The target was a transcription antiterminator of the UpxY family from Bacteroidales, with this sequence: MISYTNKPIKEEPKWYIFYTCPRAEKVAYKILKDLNYTVFLPIRKTLKIWKNRQRKFIQEPLFPNYIFVNTNTCYLHKITMLPKICYYLSTNGKPSSISEQDIEALKCMVNSQEEITVEINPQIGEKVVIIKGDLTGYEGVLVSCKGKQKFGIQLAGTNLIACIDVTASIINIVKE

Its binding site spanned a stretch of helix, neighbouring strands and nearby loops. The starting design was a 64-residue minibinder: MTKEEFREKLEELIEEAVGMDEDEFEELKAKAYELLEEYGEENYDEFAELMNEEFKKVFEKMNQ

The two are predicted to dock like this:
Amino acid sequence: MISYTNKPIKEEPKWYIFYTCPRAEKVAYKILKDLNYTVFLPIRKTLKIWKNRQRKFIQEPLFPNYIFVNTNTCYLHKITMLPKICYYLSTNGKPSSISEQDIEALKCMVNSQEEITVEINPQIGEKVVIIKGDLTGYEGVLVSCKGKQKFGIQLAGTNLIACIDVTASIINIVKE
Amino acid sequence: MTKEEFREKLEELIEEAVGMDEDEFEELKAKAYELLEEYGEENYDEFAELMNEEFKKVFEKMNQ
């Protein structure tokens, strides 16, 4: 039975980007999961050297203050009301979203053996695709940073790019 | 209520949040949402978008 209401045509969910209170990313993740939202918080493993030279791996958010939620636009303000959520990212008055392909690439990158970094406002080069290794098939941008060539996934609506080191032998340039 | 009148009410709430910490922001959100529920009516989505932009401005200042 189709119920006739004033509701618009159901839209497909997209990955929207929310800004959290500082150092509250994991708490925000739990709140969203407990409310049954589809949420992604990329966590990287970082080697930390304490002042006493102890070495420990810590798990920290890849993008401090950002969390991703796959949802419809009608839920954006409801999510923003939640504790530890400050606002959602927008560009020209429209909510910023990240593609499913880029979300999957980020998942693979944080789980890979490659060291992942986040570059702020780097020079963006050609569009490329990975042709060897665990990330084969993912598209991104070539980034030059301090003489190193990197594969990057840009966080829409920001100047941040998640990067891993690459060599020319594992990438191809994508025309267009 | 007009968009400008709603903005003014929202700005009045924000002015009281000098040096805002987490608890103060949560209070701001609660009060702002009450305004949206009371005055939004047929303009709910437009006022909600305006509210999100004001929160963004607040956090941009807090992080600088």

All structures and outcomes here came from computational predictions, and no affinity was measured. The binder met the site with its second and third helices, and each variant was made from, and compared with, the current lead, the best design so far.

The first variant combined Y33F and N52Q, and predicted affinity fell. On helix 2, binder Y33 had rested against target M81. On helix 3, N52 had packed on target Y87 and Y88 and hydrogen-bonded to the Y88 backbone. Glutamine's extra carbon may have misplaced that bond, but the variant's pose was too uncertain to tell.

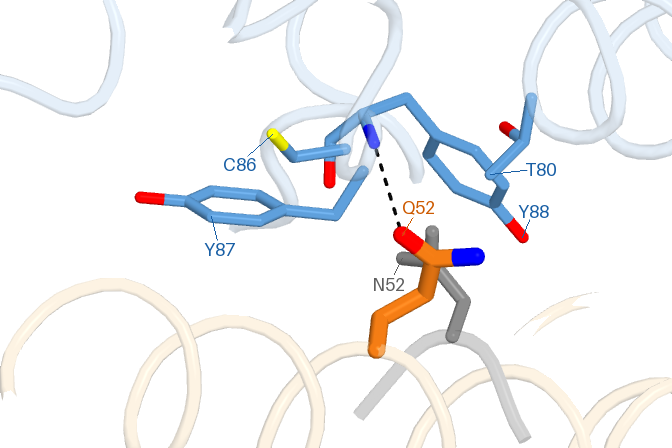
Binder N52Q is shown near target T80, C86, Y87 and Y88, with the old side chain gray, the new one orange and target residues blue. Only one of the repeated predictions is pictured each time, with dashes for its possible hydrogen bonds; only those that persist from model to model count as bonds in the text.

E22W with N52H ranked lower, with no dependable pose. Tryptophan could not keep binder E22's salt bridge to target K84, and a histidine ring may have fitted poorly where the small amide had met the target strand.

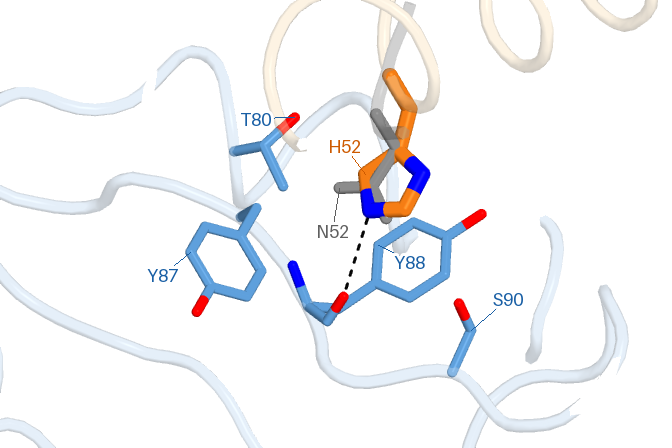
Binder N52H appears beside target Y87 and Y88.

Swapping in F55E and F59Y was predicted to destabilize the complex. On helix 3, F55 had covered target T80, and F59 had lain against target Y19, C86 and Y87. The new contacts were unclear, but putting a charge in place of a packed nonpolar ring was a plausible cost.

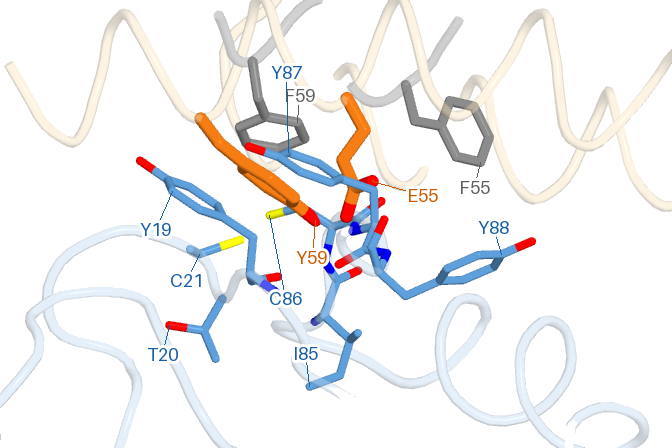
Binder F59Y and F55E are overlaid on the earlier pose near target Y19, C86 and Y87.

With K29Y and N52I, predicted affinity dropped and the binder's placement was doubtful. From helix 2, K29 had hydrogen-bonded to the backbone of target T80, M81, L82 and I85. A lysine's charged tip can serve several carbonyls at once, which tyrosine probably could not imitate, while isoleucine had no polar group to replace that of N52.

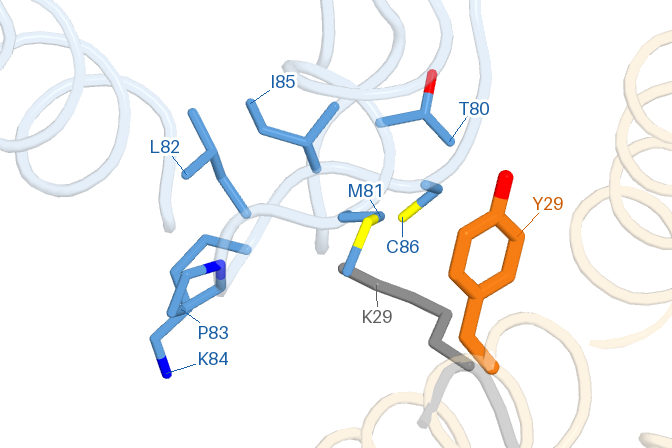
Binder K29Y is laid onto the earlier pose beside target T80 through C86.

The pair F55E and K56L ranked lower. It again put an acid at the binder position facing target T80, and shortened the side chain lying along target Y87. No reliable structure emerged, and either swap could have been responsible.

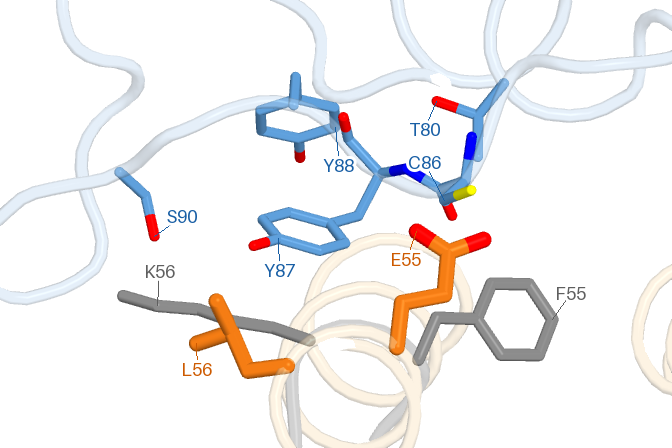
Binder F55E and K56L are superimposed on the earlier pose near target T80 and Y87.

Next came E26L, Y33E, F55A and K56H, which together were predicted to destabilize the complex. Leucine could not make binder E26's hydrogen bond to the target K84 backbone, and alanine removed most of the side chain over target T80. The other swaps changed the partners of target M81 and Y87, but the uncertain pose left their roles open.

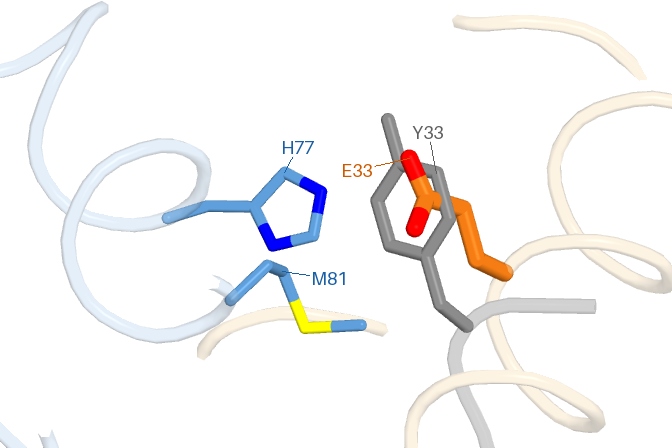
Binder Y33E is drawn with target H77 and M81.

When K29Y was paired with Y44N, predicted affinity fell and no clear binding mode was found. Binder Y44, on helix 3, had both packed on and hydrogen-bonded to target H77. Asparagine may have been too short to do so, and the lysine was missing again.

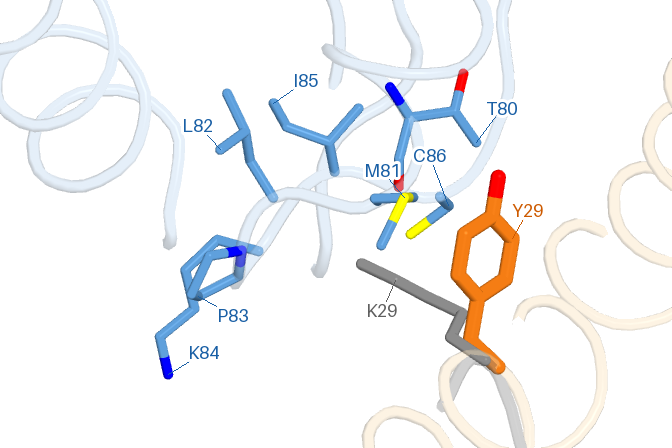
Binder K29Y is placed on the earlier pose near target T80, M81, L82 and I85.

A30P with E38K ranked higher and became the current lead. Neither helix 2 position had made steady contact with the target. Afterwards P30 only grazed target M81, and K38 still had no lasting partner. Proline usually strains a helix and might have adjusted its shape, but the contacts did not explain the gain.

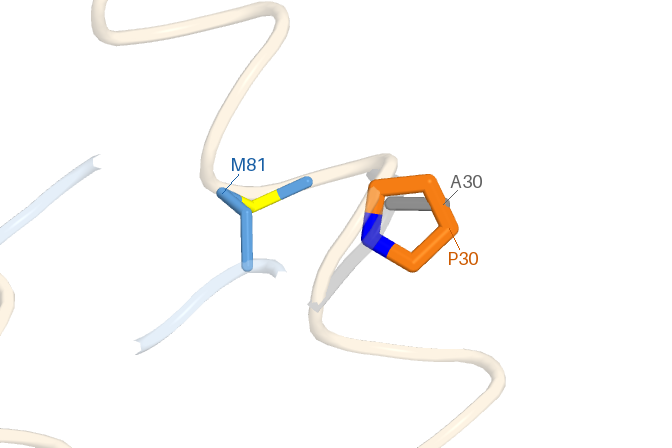
Binder A30P is shown next to target M81.

Adding E26M, L36P, A48V and F59Q made predicted affinity fall sharply, leaving no trustworthy pose. The binder gave up the acid bonded to the target K84 backbone and the ring against target Y19, C86 and Y87. Near target H77, another proline in helix 2 and a branched valine in helix 3 may also have disturbed the fold.

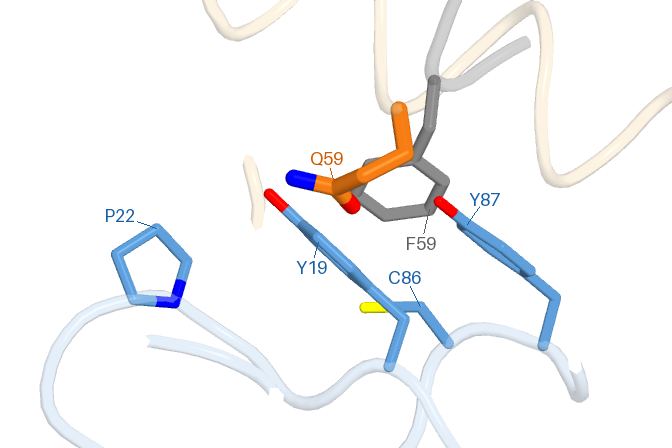
Binder F59Q appears among target Y19, P22, C86 and Y87.

The variant carrying E26W and Y44A ranked far lower and could not be placed reliably. Tryptophan put a bulky ring where an acid had bonded to the target K84 backbone, and alanine removed the ring and hydroxyl that had met target H77. Both helices probably lost some grip.

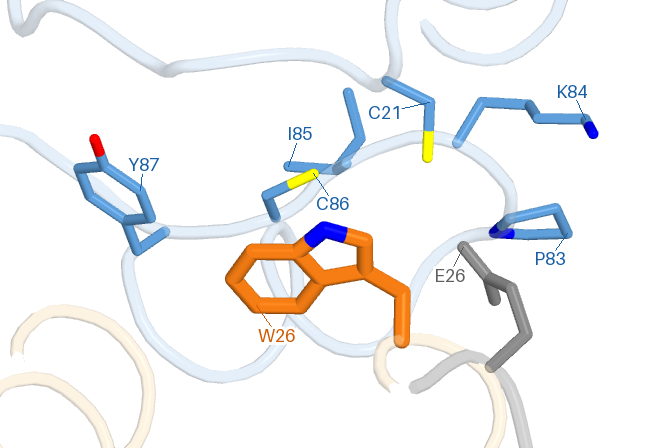
Binder E26W is drawn near target P83, K84 and I85.

Y33E and F59H together were predicted to stabilize the complex greatly, and both were carried forward. Binder Y33 had packed on target H77 and M81; E33 kept the M81 contact and hydrogen-bonded to H77, a natural partner for a carboxylate. H59, still flat and aromatic, retained the packing on target Y19, C86 and Y87.

Elsewhere, binder L36 settled onto target H77, and binder M51 and F55 onto target M81, while Y44 lost its hydrogen bond to that histidine. The smaller residue at 33 may have let the helices nestle closer, although neither swap was tested alone. Y33E had also appeared in a lower-ranked variant, a reminder that a group's outcome need not apply to each member.

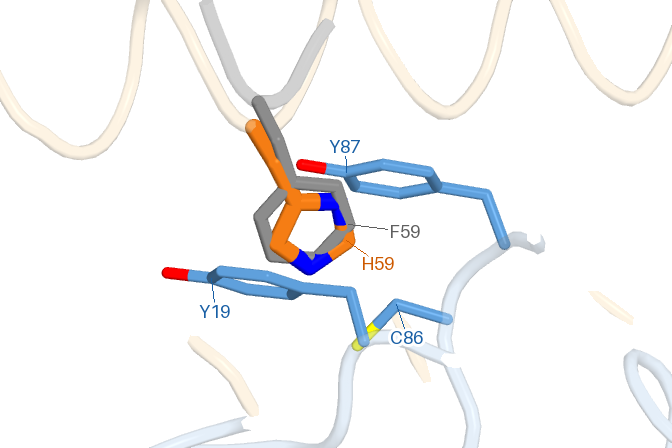
Binder F59H is shown with target Y19, C86 and Y87.

With F55H and N63V, predicted affinity dropped steeply and the pose became uncertain. Binder F55 had been lying on target M81, whereas N63 only brushed target Y19. A more polar ring against a greasy methionine therefore seemed the likelier cause.

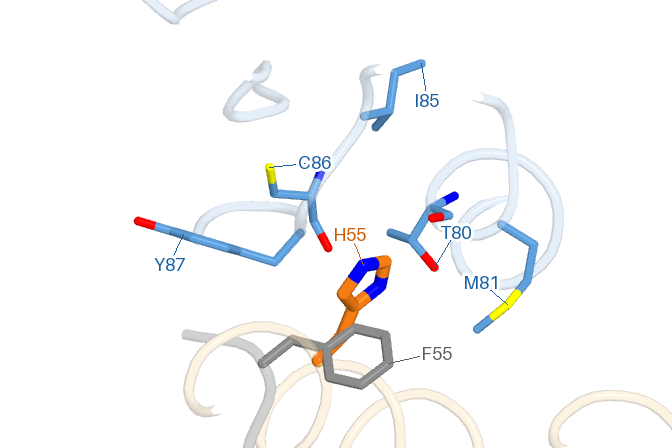
Binder F55H appears near target T80 and M81.

A variant with L36Y, N52D, V58I and H59R ranked far lower, without a credible pose. Tyrosine may have crowded target H77, aspartate could not donate a hydrogen bond to the target Y88 backbone, and arginine replaced a compact ring with a long charged chain. Binder V58 had made no steady target contact.

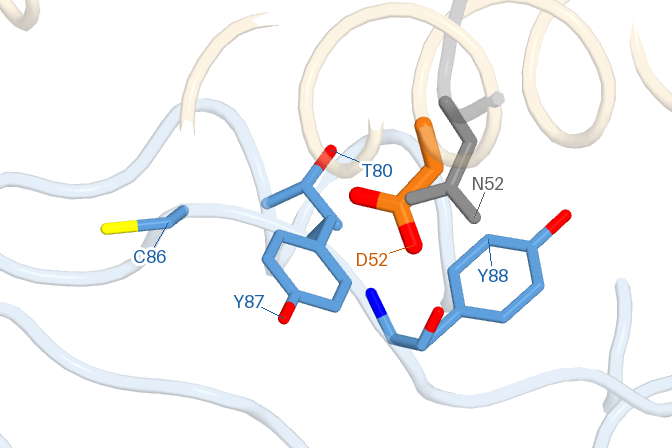
Binder N52D is overlaid on the earlier pose beside target Y87 and Y88.

E34Q and K56R left predicted affinity about the same, so the current lead stayed. Binder position 34 had no consistent target partner before or after, and arginine lay along target Y87 as lysine had. The hydrogen bond from binder E53 to target S90 disappeared, suggesting that it was dispensable.

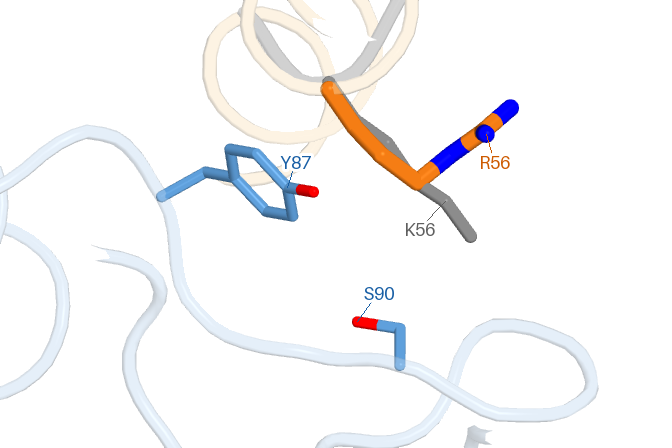
Binder K56R is drawn with target Y87 and S90.

The reversal E33Y, combined with F55K, was predicted to destabilize the complex severely. It removed the acid bonded to target H77 and put a charge where phenylalanine had covered target M81. Either could have mattered, and the new arrangement was unresolved.

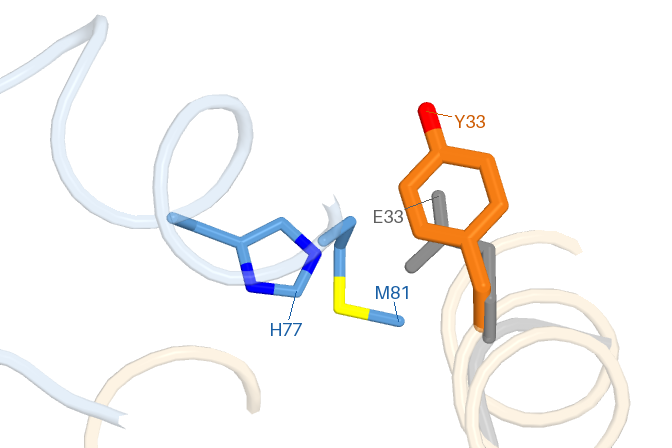
Binder E33Y is shown beside target H77 and M81.

After E26A, E33D, Y44R and E53D, predicted affinity plunged and the binder had no well-defined position. Alanine could not bond to the target K84 backbone, and the shorter acids may have fallen short of target H77 and S90. Arginine also replaced a ring that had packed on that histidine.

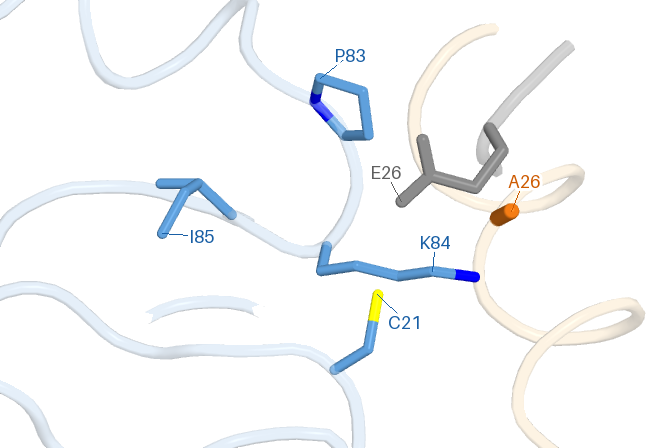
Binder E26A appears near target P83, K84 and I85.

With P30A, K31R, D45N and K56R, predicted affinity rose, and this variant became the current lead. Binder positions 30, 31 and 45 made no steady target contact before or after, and R56 kept the packing on target Y87. Binder F55 gained contact with target T80, while E53 lost its bond to target S90. K56R had earlier been part of a neutral pair, so the other swaps may have contributed indirectly, perhaps through alanine making helix 2 more regular, but none was isolated.

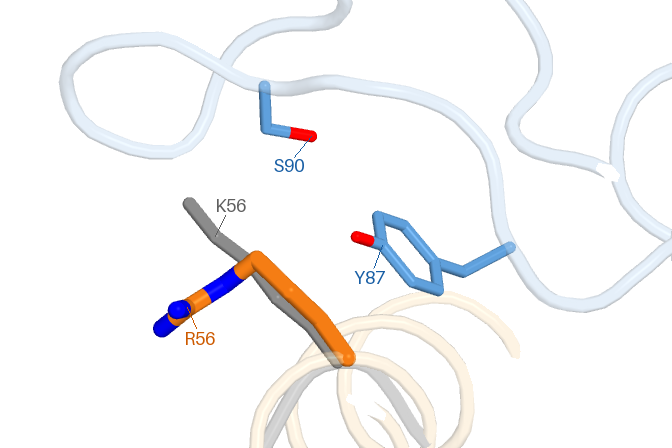
Binder K56R is shown alongside target Y87 and S90.

A48F with E49Q ranked lower. Binder A48 had touched only target H77, whereas phenylalanine also reached target L76, T80 and Y88. Position 49 went from skimming target Y88 to skimming both Y88 and G93. Binder Y44 regained its hydrogen bond to target H77, but binder M51 lost its packing there, and binder E22 came away from target P22. The larger ring may have won local contacts at the expense of the overall fit.

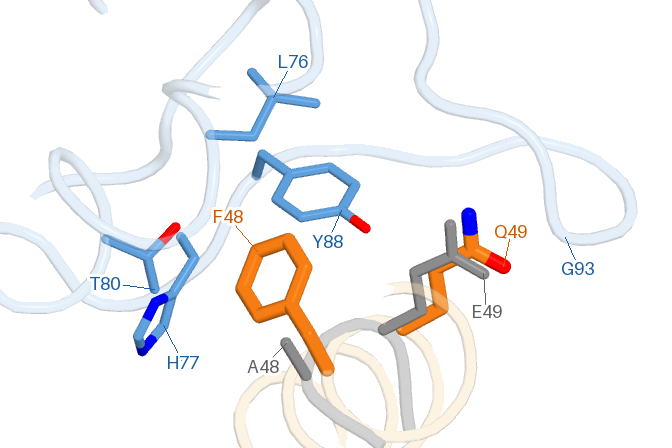
Binder A48F and E49Q are drawn with target L76, H77, T80, Y88 and G93.

The best design overall carried K31R, Y33E, E38K, D45N, K56R and F59H. It ranked far higher than the start and had a confidently predicted interface. Its sequence was: MTKEEFREKLEELIEEAVGMDEDEFEELKARAEELLEKYGEENYNEFAELMNEEFRKVHEKMNQ

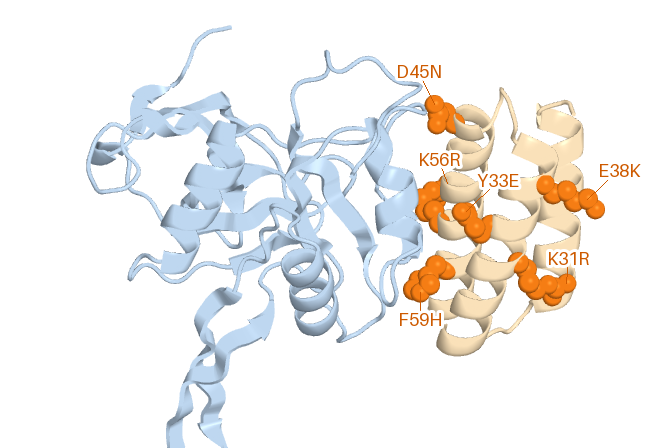
The whole final complex is shown with the target pale blue, the binder pale orange and side chains that differ from the start as orange spheres.

Against this target, the predictions favored a binder that enclosed target H77, T80 and M81, using glutamate at 33 for a hydrogen bond and L36, Y44, a small A48, M51 and a nonpolar F55 for packing. They favored keeping the polar side chains that bonded to the target backbone: an acid at 26, lysine at 29 and asparagine at 52. Over target Y19, C86 and Y87, the preferred binder offered F25, a compact histidine ring at 59 and a long basic residue at 56.

The changes to avoid, all inferred from combined swaps, were charged, polar or tiny residues at binder position 55, replacement of the backbone-bonding side chains, and extra bulk at 48.